The starting design is a helical minibinder of 94 residues, set against a DUF38 domain-containing protein from Caenorhabditis nigoni. The target sequence may be just one domain of that protein.

Target: MTPPTLFHLAAKSLAQGIHKEKIPFDFKLDTKSSNAVVRELLELNTNNIKKLKTHKNQLSTLTELDLRKCQIDEEGVLNLKHFKLHSLEFGHLWLGTTTKFSK

Starting design: MSEEEEYELLRRYFSGDEVVFVLQWLSNAAKKGLADYVVEVFRESSRSYSKDDIRRQIEEAKELIEIFRELGKSSKYISILEKIVEVLEKRLEQ

Co-folded model of the target and the binder:
């Protein structure tokens, strides 16, 4: 486990700014930064999964996504198709939205 | 110094892509007059870290300030980093 560096603080800080919607996030991140910022964004509030669509161009390099604590509906799943994910994790809350329920 | 030489120097301090992210975000904030807000979100985010982690992050920020000064970067980048160090140092007093 790597100790939290300035990079990790910066990623958490950008996620805070995106969460509060006060920073114009208009620059493209590399893969490492996208994965870190999104992880922090979802830790702040799982509803931030919806912001991935808003910032799909800036986060286009995203390859890892952990949705185990997120509730996600069919629209949320469709929004993920814009990413080339190499790692995608779901929890049992996800199962309730994808296989057993109609909207 | 060319931007390529600047980037390579910063990559030696950070793990490459981390350098690009830090530079991109600070440059973006400086261009948009958002320095105070960026400093505030660093302050808020620092509450998630232990004081030992904050001390380490301060050391890294001070090293980055030194690198920017050697590279002749604008005072806006240095000013933002100095304000971040200031709020992190205050976190240590809590």
């Amino acid at each position: 486990m790597t100790p939290p560096t300035l990079f990790h603080l910066a990623a958490k800080s950008l996620a805070q700014g995106i969460h509060k919607e006060k920073i114009p996030f208009d620059f493209k991140l590399d893969t490492k930064s996208s994965n870190a910022v999104v992880r922090e964004l979802l830790e702040l509030n799982t509803n931030n999964i919806k912001k991935l669509k808003t910032h799909k161009n800036q986060l286009s390099t995203l390859t890892e996504l952990d949705l185990r604590k997120c509730q996600i509906d069919e629209e949320g799943v469709l929004n993920l198709k814009h990413f080339k994910l190499h790692s995608l994790e779901f929890g049992h809350l996800w199962l309730g939205t994808t296989t057993k329920f109609s909207k | 110094m060319s931007e390529e030489e600047e980037y390579e120097l910063l990559r030696r301090y950070f793990s490459g892509d981390e350098v690009v992210f830090v530079l991109q975000w600070l440059s973006n904030a400086a261009k948009k007059g958002l320095a105070d807000y960026v400093v505030e979100v660093f302050r808020e985010s620092s509450r998630s870290y232990s004081k030992d982690d904050i001390r380490r992050q301060i050391e890294e920020a001070k090293e980055l300030i030194e690198i920017f000064r050697e590279l002749g970067k604008s005072s806006k980048y240095i000013s933002i980093l100095e304000k971040i160090v200031e709020v992190l140092e205050k976190r240590l007093e809590q």

The binder's second and third helices lie against the target helix that carries F7, A10, S13 and L14, and against the loop around target F27. Its fourth helix meets the target's N-terminal stretch, from P3 to L9. All structures here are computed, and each gain, loss or tie in binding is a calculation rather than a measurement.

## Step 1: position 57

Q: Binder Q57, in the fourth helix, hydrogen-bonds to the backbone of target T5 and rests against T5, L6 and L9. What does Q57→N do?

A: Computed binding goes down sharply, and no reliable pose emerges. Asparagine keeps the amide but is one carbon shorter, so it may fall short of the target backbone.

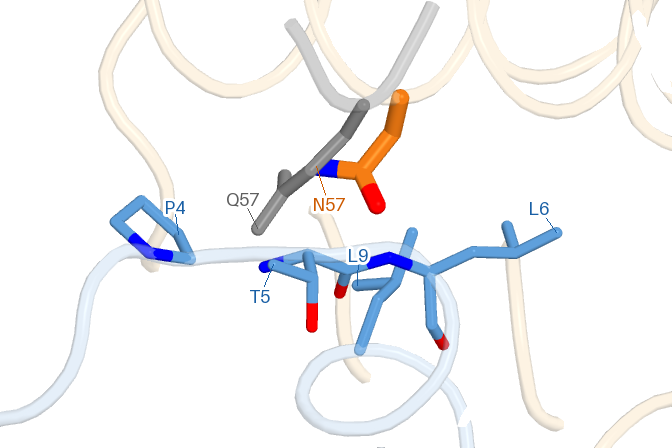
Q57→N near target P4, T5, L6 and L9, with the old side chain gray, the new one orange and target residues blue. In every panel, a dashed line is a polar contact in that particular model; only those that persist from model to model count as bonds in the text.

## Step 2: position 32

Q: Binder K32, in the second helix, forms a salt bridge with target D26. How does K32→R compare?

A: Computed binding goes down. Arginine keeps the bridge and touches target P24, while binder L34 loses that proline and binder F21 gains target V37. The bulkier tip may displace its neighbor, though the contacts give no clear cause.

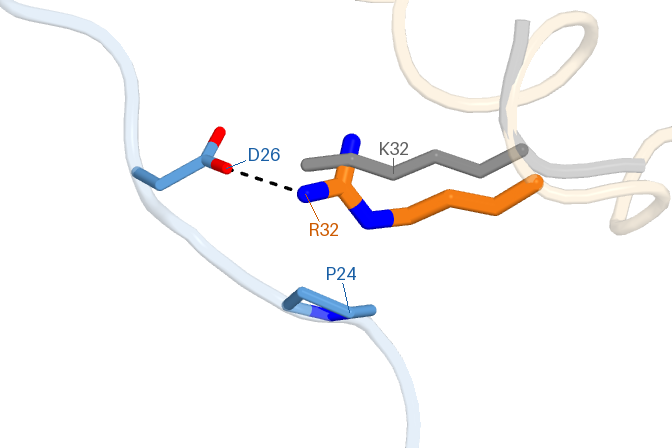
K32→R beside target P24 and D26.

## Step 3: position 21

Q: Binder F21, in the second helix, nestles among target F7, A10, A11, L14, L29 and S33. What follows from F21→W?

A: The result is a steep drop in computed binding, with no dependable placement of the binder. Phenylalanine probably fills this largely nonpolar pocket already, leaving little room for a double ring.

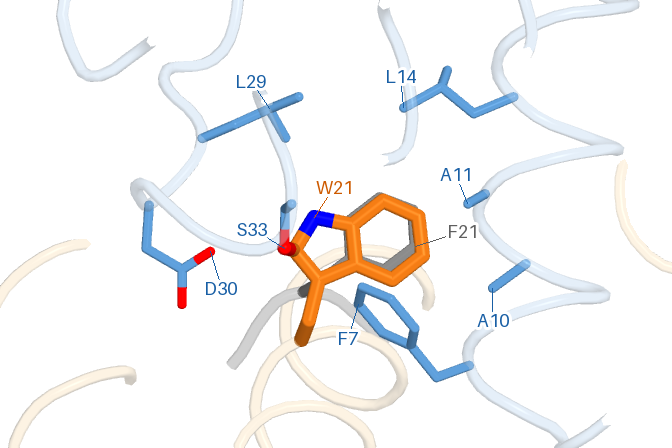
F21→W among target F7, A10, A11, L14, L29, D30 and S33.

## Step 4: position 61

Q: Binder A61, in the fourth helix, only grazes target L6. What happens with A61→K?

A: Computed binding goes far down, and the complex is too uncertain to read. A long, charged side chain may not fit so close to the leucine.

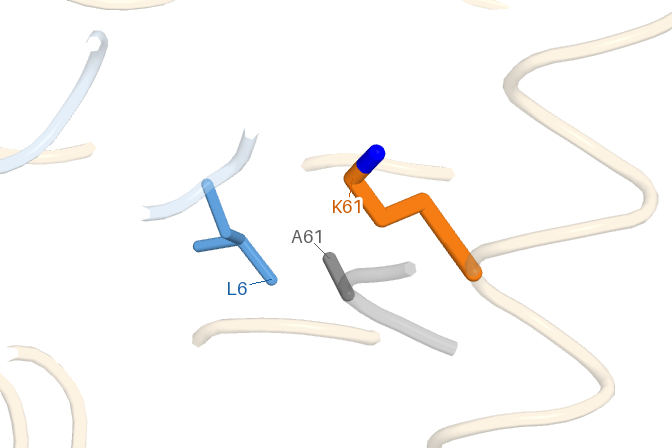
A61→K next to target L6.

## Step 5: position 60

Q: Binder E60, in the fourth helix, lies against target T5 and L6 and hydrogen-bonds to the L6 backbone. How does E60→I fare?

A: It sends computed binding down a long way and leaves the pose unsettled. Glutamate probably accepts a bond from an exposed backbone NH at the start of the target helix, which isoleucine's side chain cannot do.

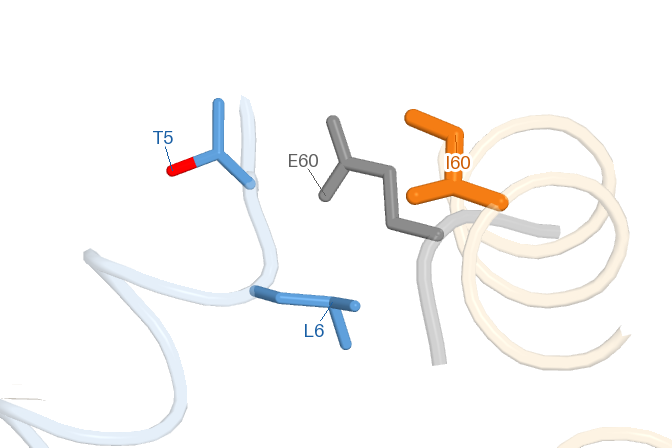
E60→I beside target T5 and L6.

## Step 6: position 42

Q: Binder F42, in the third helix, covers target L9, A10 and S13. What comes of F42→W?

A: Computed binding goes down heavily. Tryptophan keeps those partners and adds target L6, so the contacts do not explain the loss. The larger ring may strain the packing between helices.

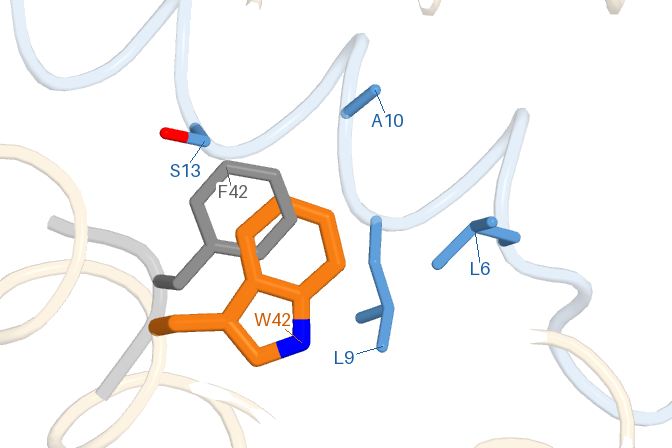
F42→W against target L6, L9, A10 and S13.

## Step 7: position 57

Q: Binder Q57 still bonds to the target T5 backbone and touches L6 and L9. What about Q57→K?

A: Down goes computed binding, by a wide margin and without a trustworthy pose. Lysine has length but no amide, and asparagine has the amide with less reach, suggesting that this site needs both.

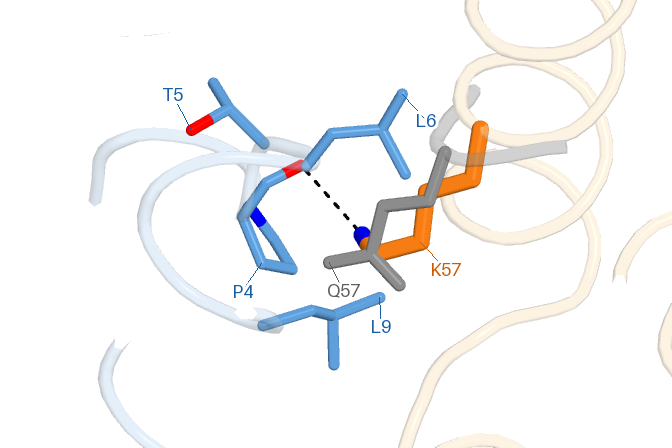
Q57→K near target P4, T5, L6 and L9.

## Step 8: position 61

Q: Binder A61 makes only glancing contact with target L6. What is the effect of A61→L?

A: Computed binding goes down steeply, and the binder finds no convincing position. Since charged and nonpolar replacements both lose, size is the likelier problem.

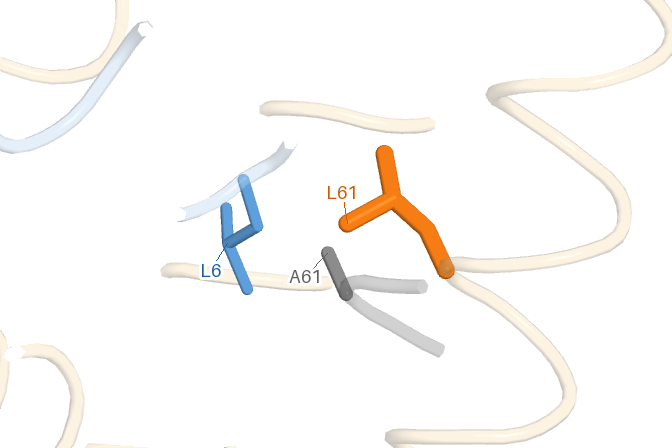
A61→L next to target L6.

## Step 9: position 49

Q: Binder Y49, in the loop after the third helix, leans on target P4, L9 and K12. Where does Y49→R take the design?

A: Far down in computed binding, with no credible pose. Arginine gives up a ring suited to proline and leucine, and its positive charge may be repelled by target K12.

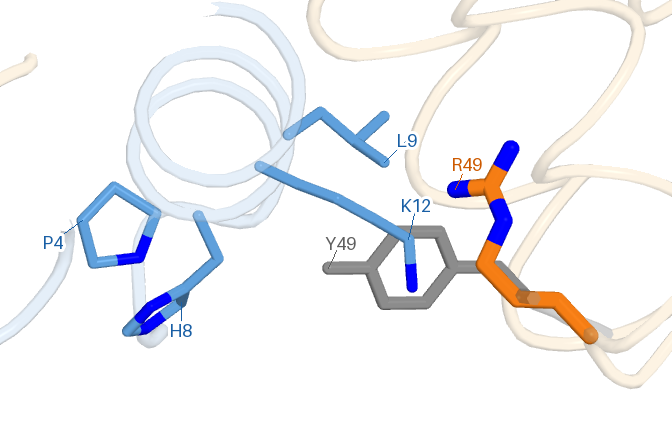
Y49→R near target P4, H8, L9 and K12.

## Step 10: position 24

Q: Binder Q24, in the second helix, rests on target F27. What does Q24→R bring?

A: Computed binding goes up, and this design becomes the current lead. Arginine hydrogen-bonds to the backbone of target K28, while the backbone of binder V41 gains a bond to target S13. The longer side chain probably helps by reaching a carbonyl in the target loop.

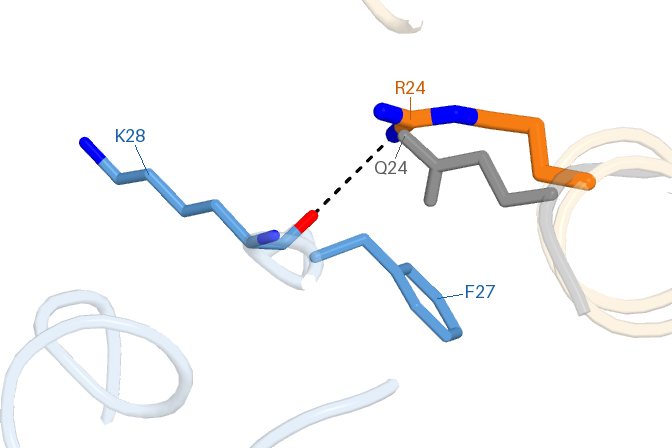
Q24→R beside target F27 and K28.

## Step 11: position 45

Q: In the current lead, binder S45 in the third helix touches target K12 and S13 and hydrogen-bonds to S13 and Q16. How does S45→W turn out?

A: Computed binding holds about level, so the replacement is not kept. Tryptophan touches target K12 and L44 and retains the Q16 bond. Binder W25 gains a bond to target S13, but binder V41 loses its own, and binder E44 loses its salt bridge to target K20. These and other shifts may roughly cancel.

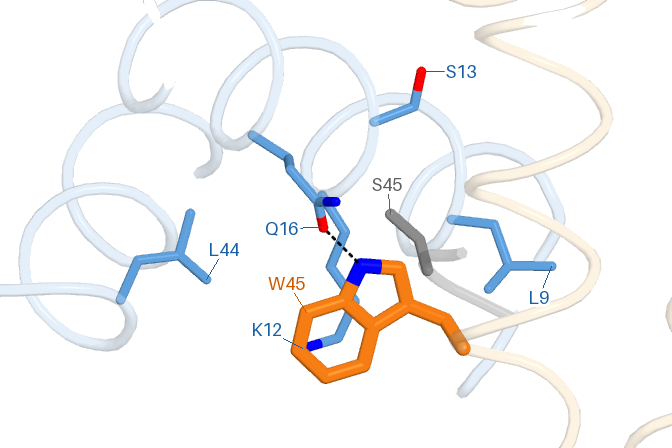
S45→W among target L9, K12, S13, Q16 and L44.

## Step 12: position 17

Q: Binder D17, in the second helix, touches target D30, putting like charges close together. What results from D17→V?

A: Computed binding goes down markedly. Valine still touches target D30, but the bonds from binder R24 to target K28 and binder V41 to target S13 disappear. Valine may disturb the start of its helix, a place aspartate often suits, outweighing any relief from repulsion.

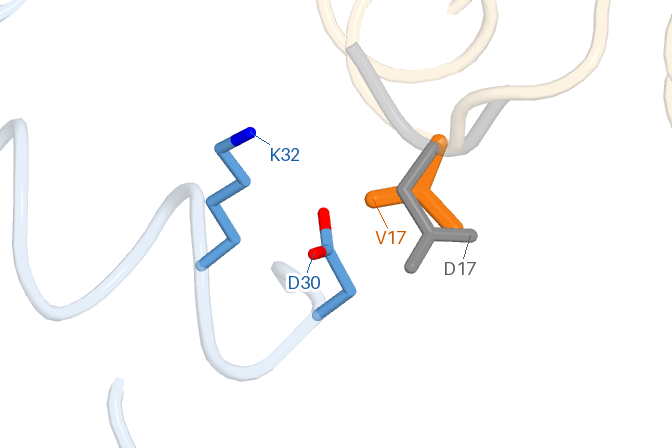
D17→V near target D30 and K32.

## Step 13: position 60

Q: Binder E60 sits by target T5, bonded to the backbone of L6. How does E60→R play out?

A: A large fall in computed binding follows, with the pose in doubt. Like isoleucine, arginine has no side-chain acceptor for a backbone NH, which could explain both losses.

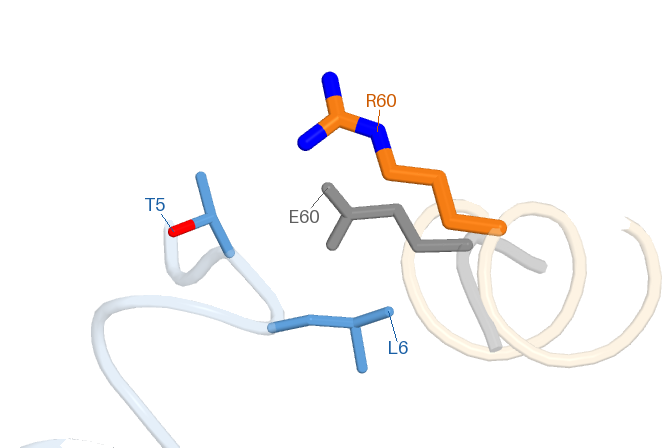
E60→R beside target T5 and L6.

## Step 14: position 25

Q: Binder W25, in the second helix, spans target A10, S13, L14 and F27 in the current lead. What does W25→V change?

A: Computed binding goes up, so V25 joins R24 in the current lead. Valine touches only target A10 and L14. Binder F21 now reaches target V37, and binder E3 meets target F27, albeit near the like-charged D26. Binder L34, V41 and E44 lose links to target P24, S13 and K20, respectively. The smaller side chain may let the helix settle more comfortably, though the contacts leave this open.

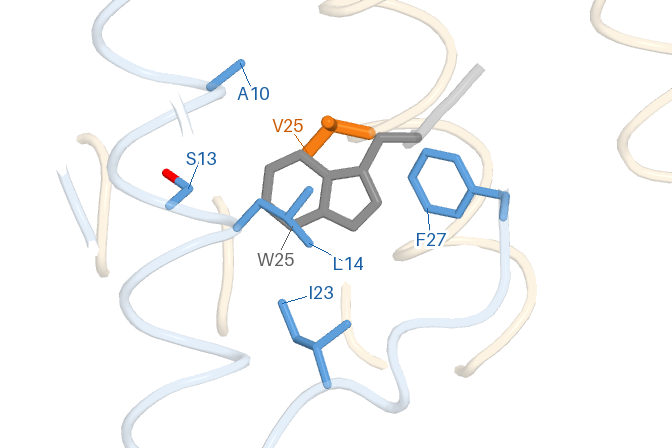
W25→V among target A10, S13, L14, I23 and F27.

## Step 15: position 18

Q: Binder E18, in the second helix, touches target F7 and forms a salt bridge with target K32. What happens after E18→A?

A: Computed binding goes down. Alanine still touches target F7, but the missing salt bridge is a likely cost. Binder N28 gains a bond to the target P24 backbone, while binder E3 and V22 part from target F27 and F7, respectively.

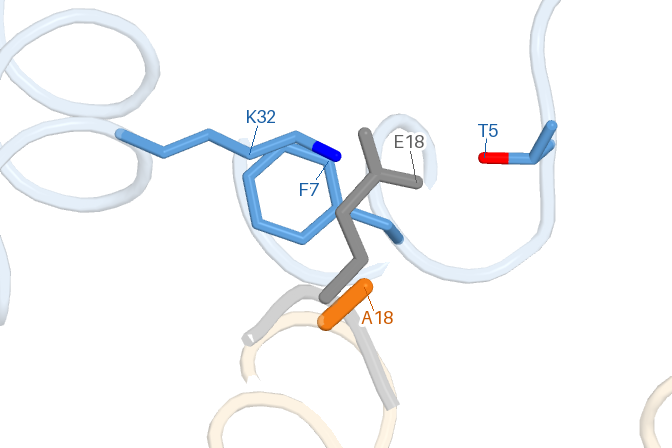
E18→A near target T5, F7 and K32.

## Step 16: position 32

Q: In the current lead, binder K32 touches target P24, hydrogen-bonds to its backbone and pairs with target D26. How does K32→I do?

A: It takes computed binding down sharply. Isoleucine lies against target I23 and P24 but makes neither polar link. With arginine also losing ground earlier, the site seems to prefer both lysine's charge and its slender shape.

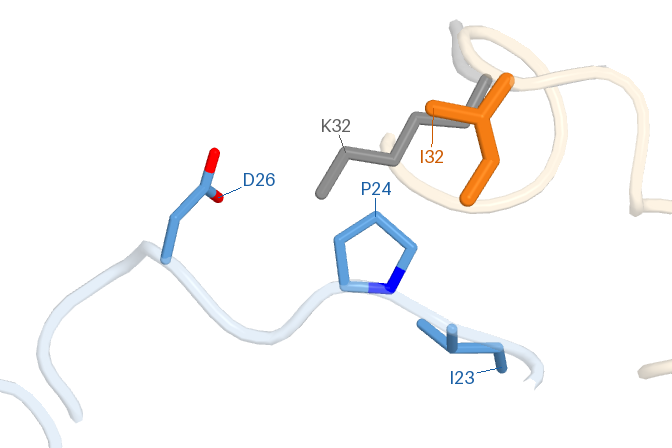
K32→I beside target I23, P24 and D26.

## What the predictions favor

The best design overall carries Q24→R/W25→V. Its computed binding is far above that of the start, and its interface is predicted with confidence.

Final design: MSEEEEYELLRRYFSGDEVVFVLRVLSNAAKKGLADYVVEVFRESSRSYSKDDIRRQIEEAKELIEIFRELGKSSKYISILEKIVEVLEKRLEQ

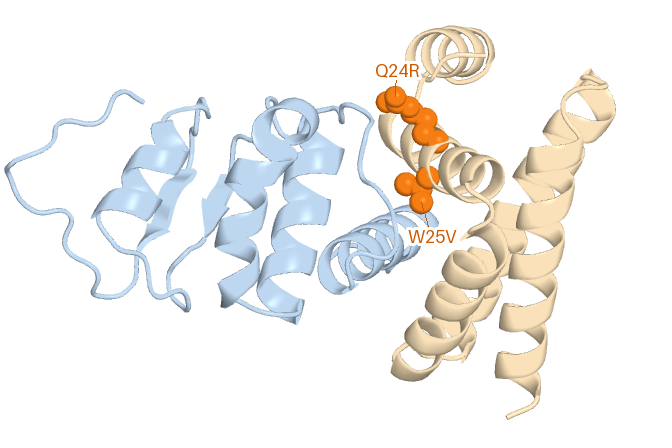
The whole final complex, with the target pale blue, the binder pale orange and the side chains that differ from the start as orange spheres.

At the center, the predictions favor snug nonpolar side chains: phenylalanine at binder positions 21 and 42, and valine at 25, all facing the target helix around A10. Tryptophan is the less favored choice at each, although it is tolerated at binder 45.

Near the target's N-terminus, they favor binder Q57 and E60 for backbone hydrogen bonds, the ring of Y49 against target P4 and L9, and a small residue at binder 61. Along the target loop, they favor binder R24 reaching the K28 backbone and binder K32 pairing with D26. Binder E18 supplies an acidic partner for target K32.

The changes to avoid are crowding the center or binder 61, placing positive side chains at binder 49, 57 or 60, and trading these polar links for nonpolar contact. Even binder D17, despite the like charge beside it, is favored over valine.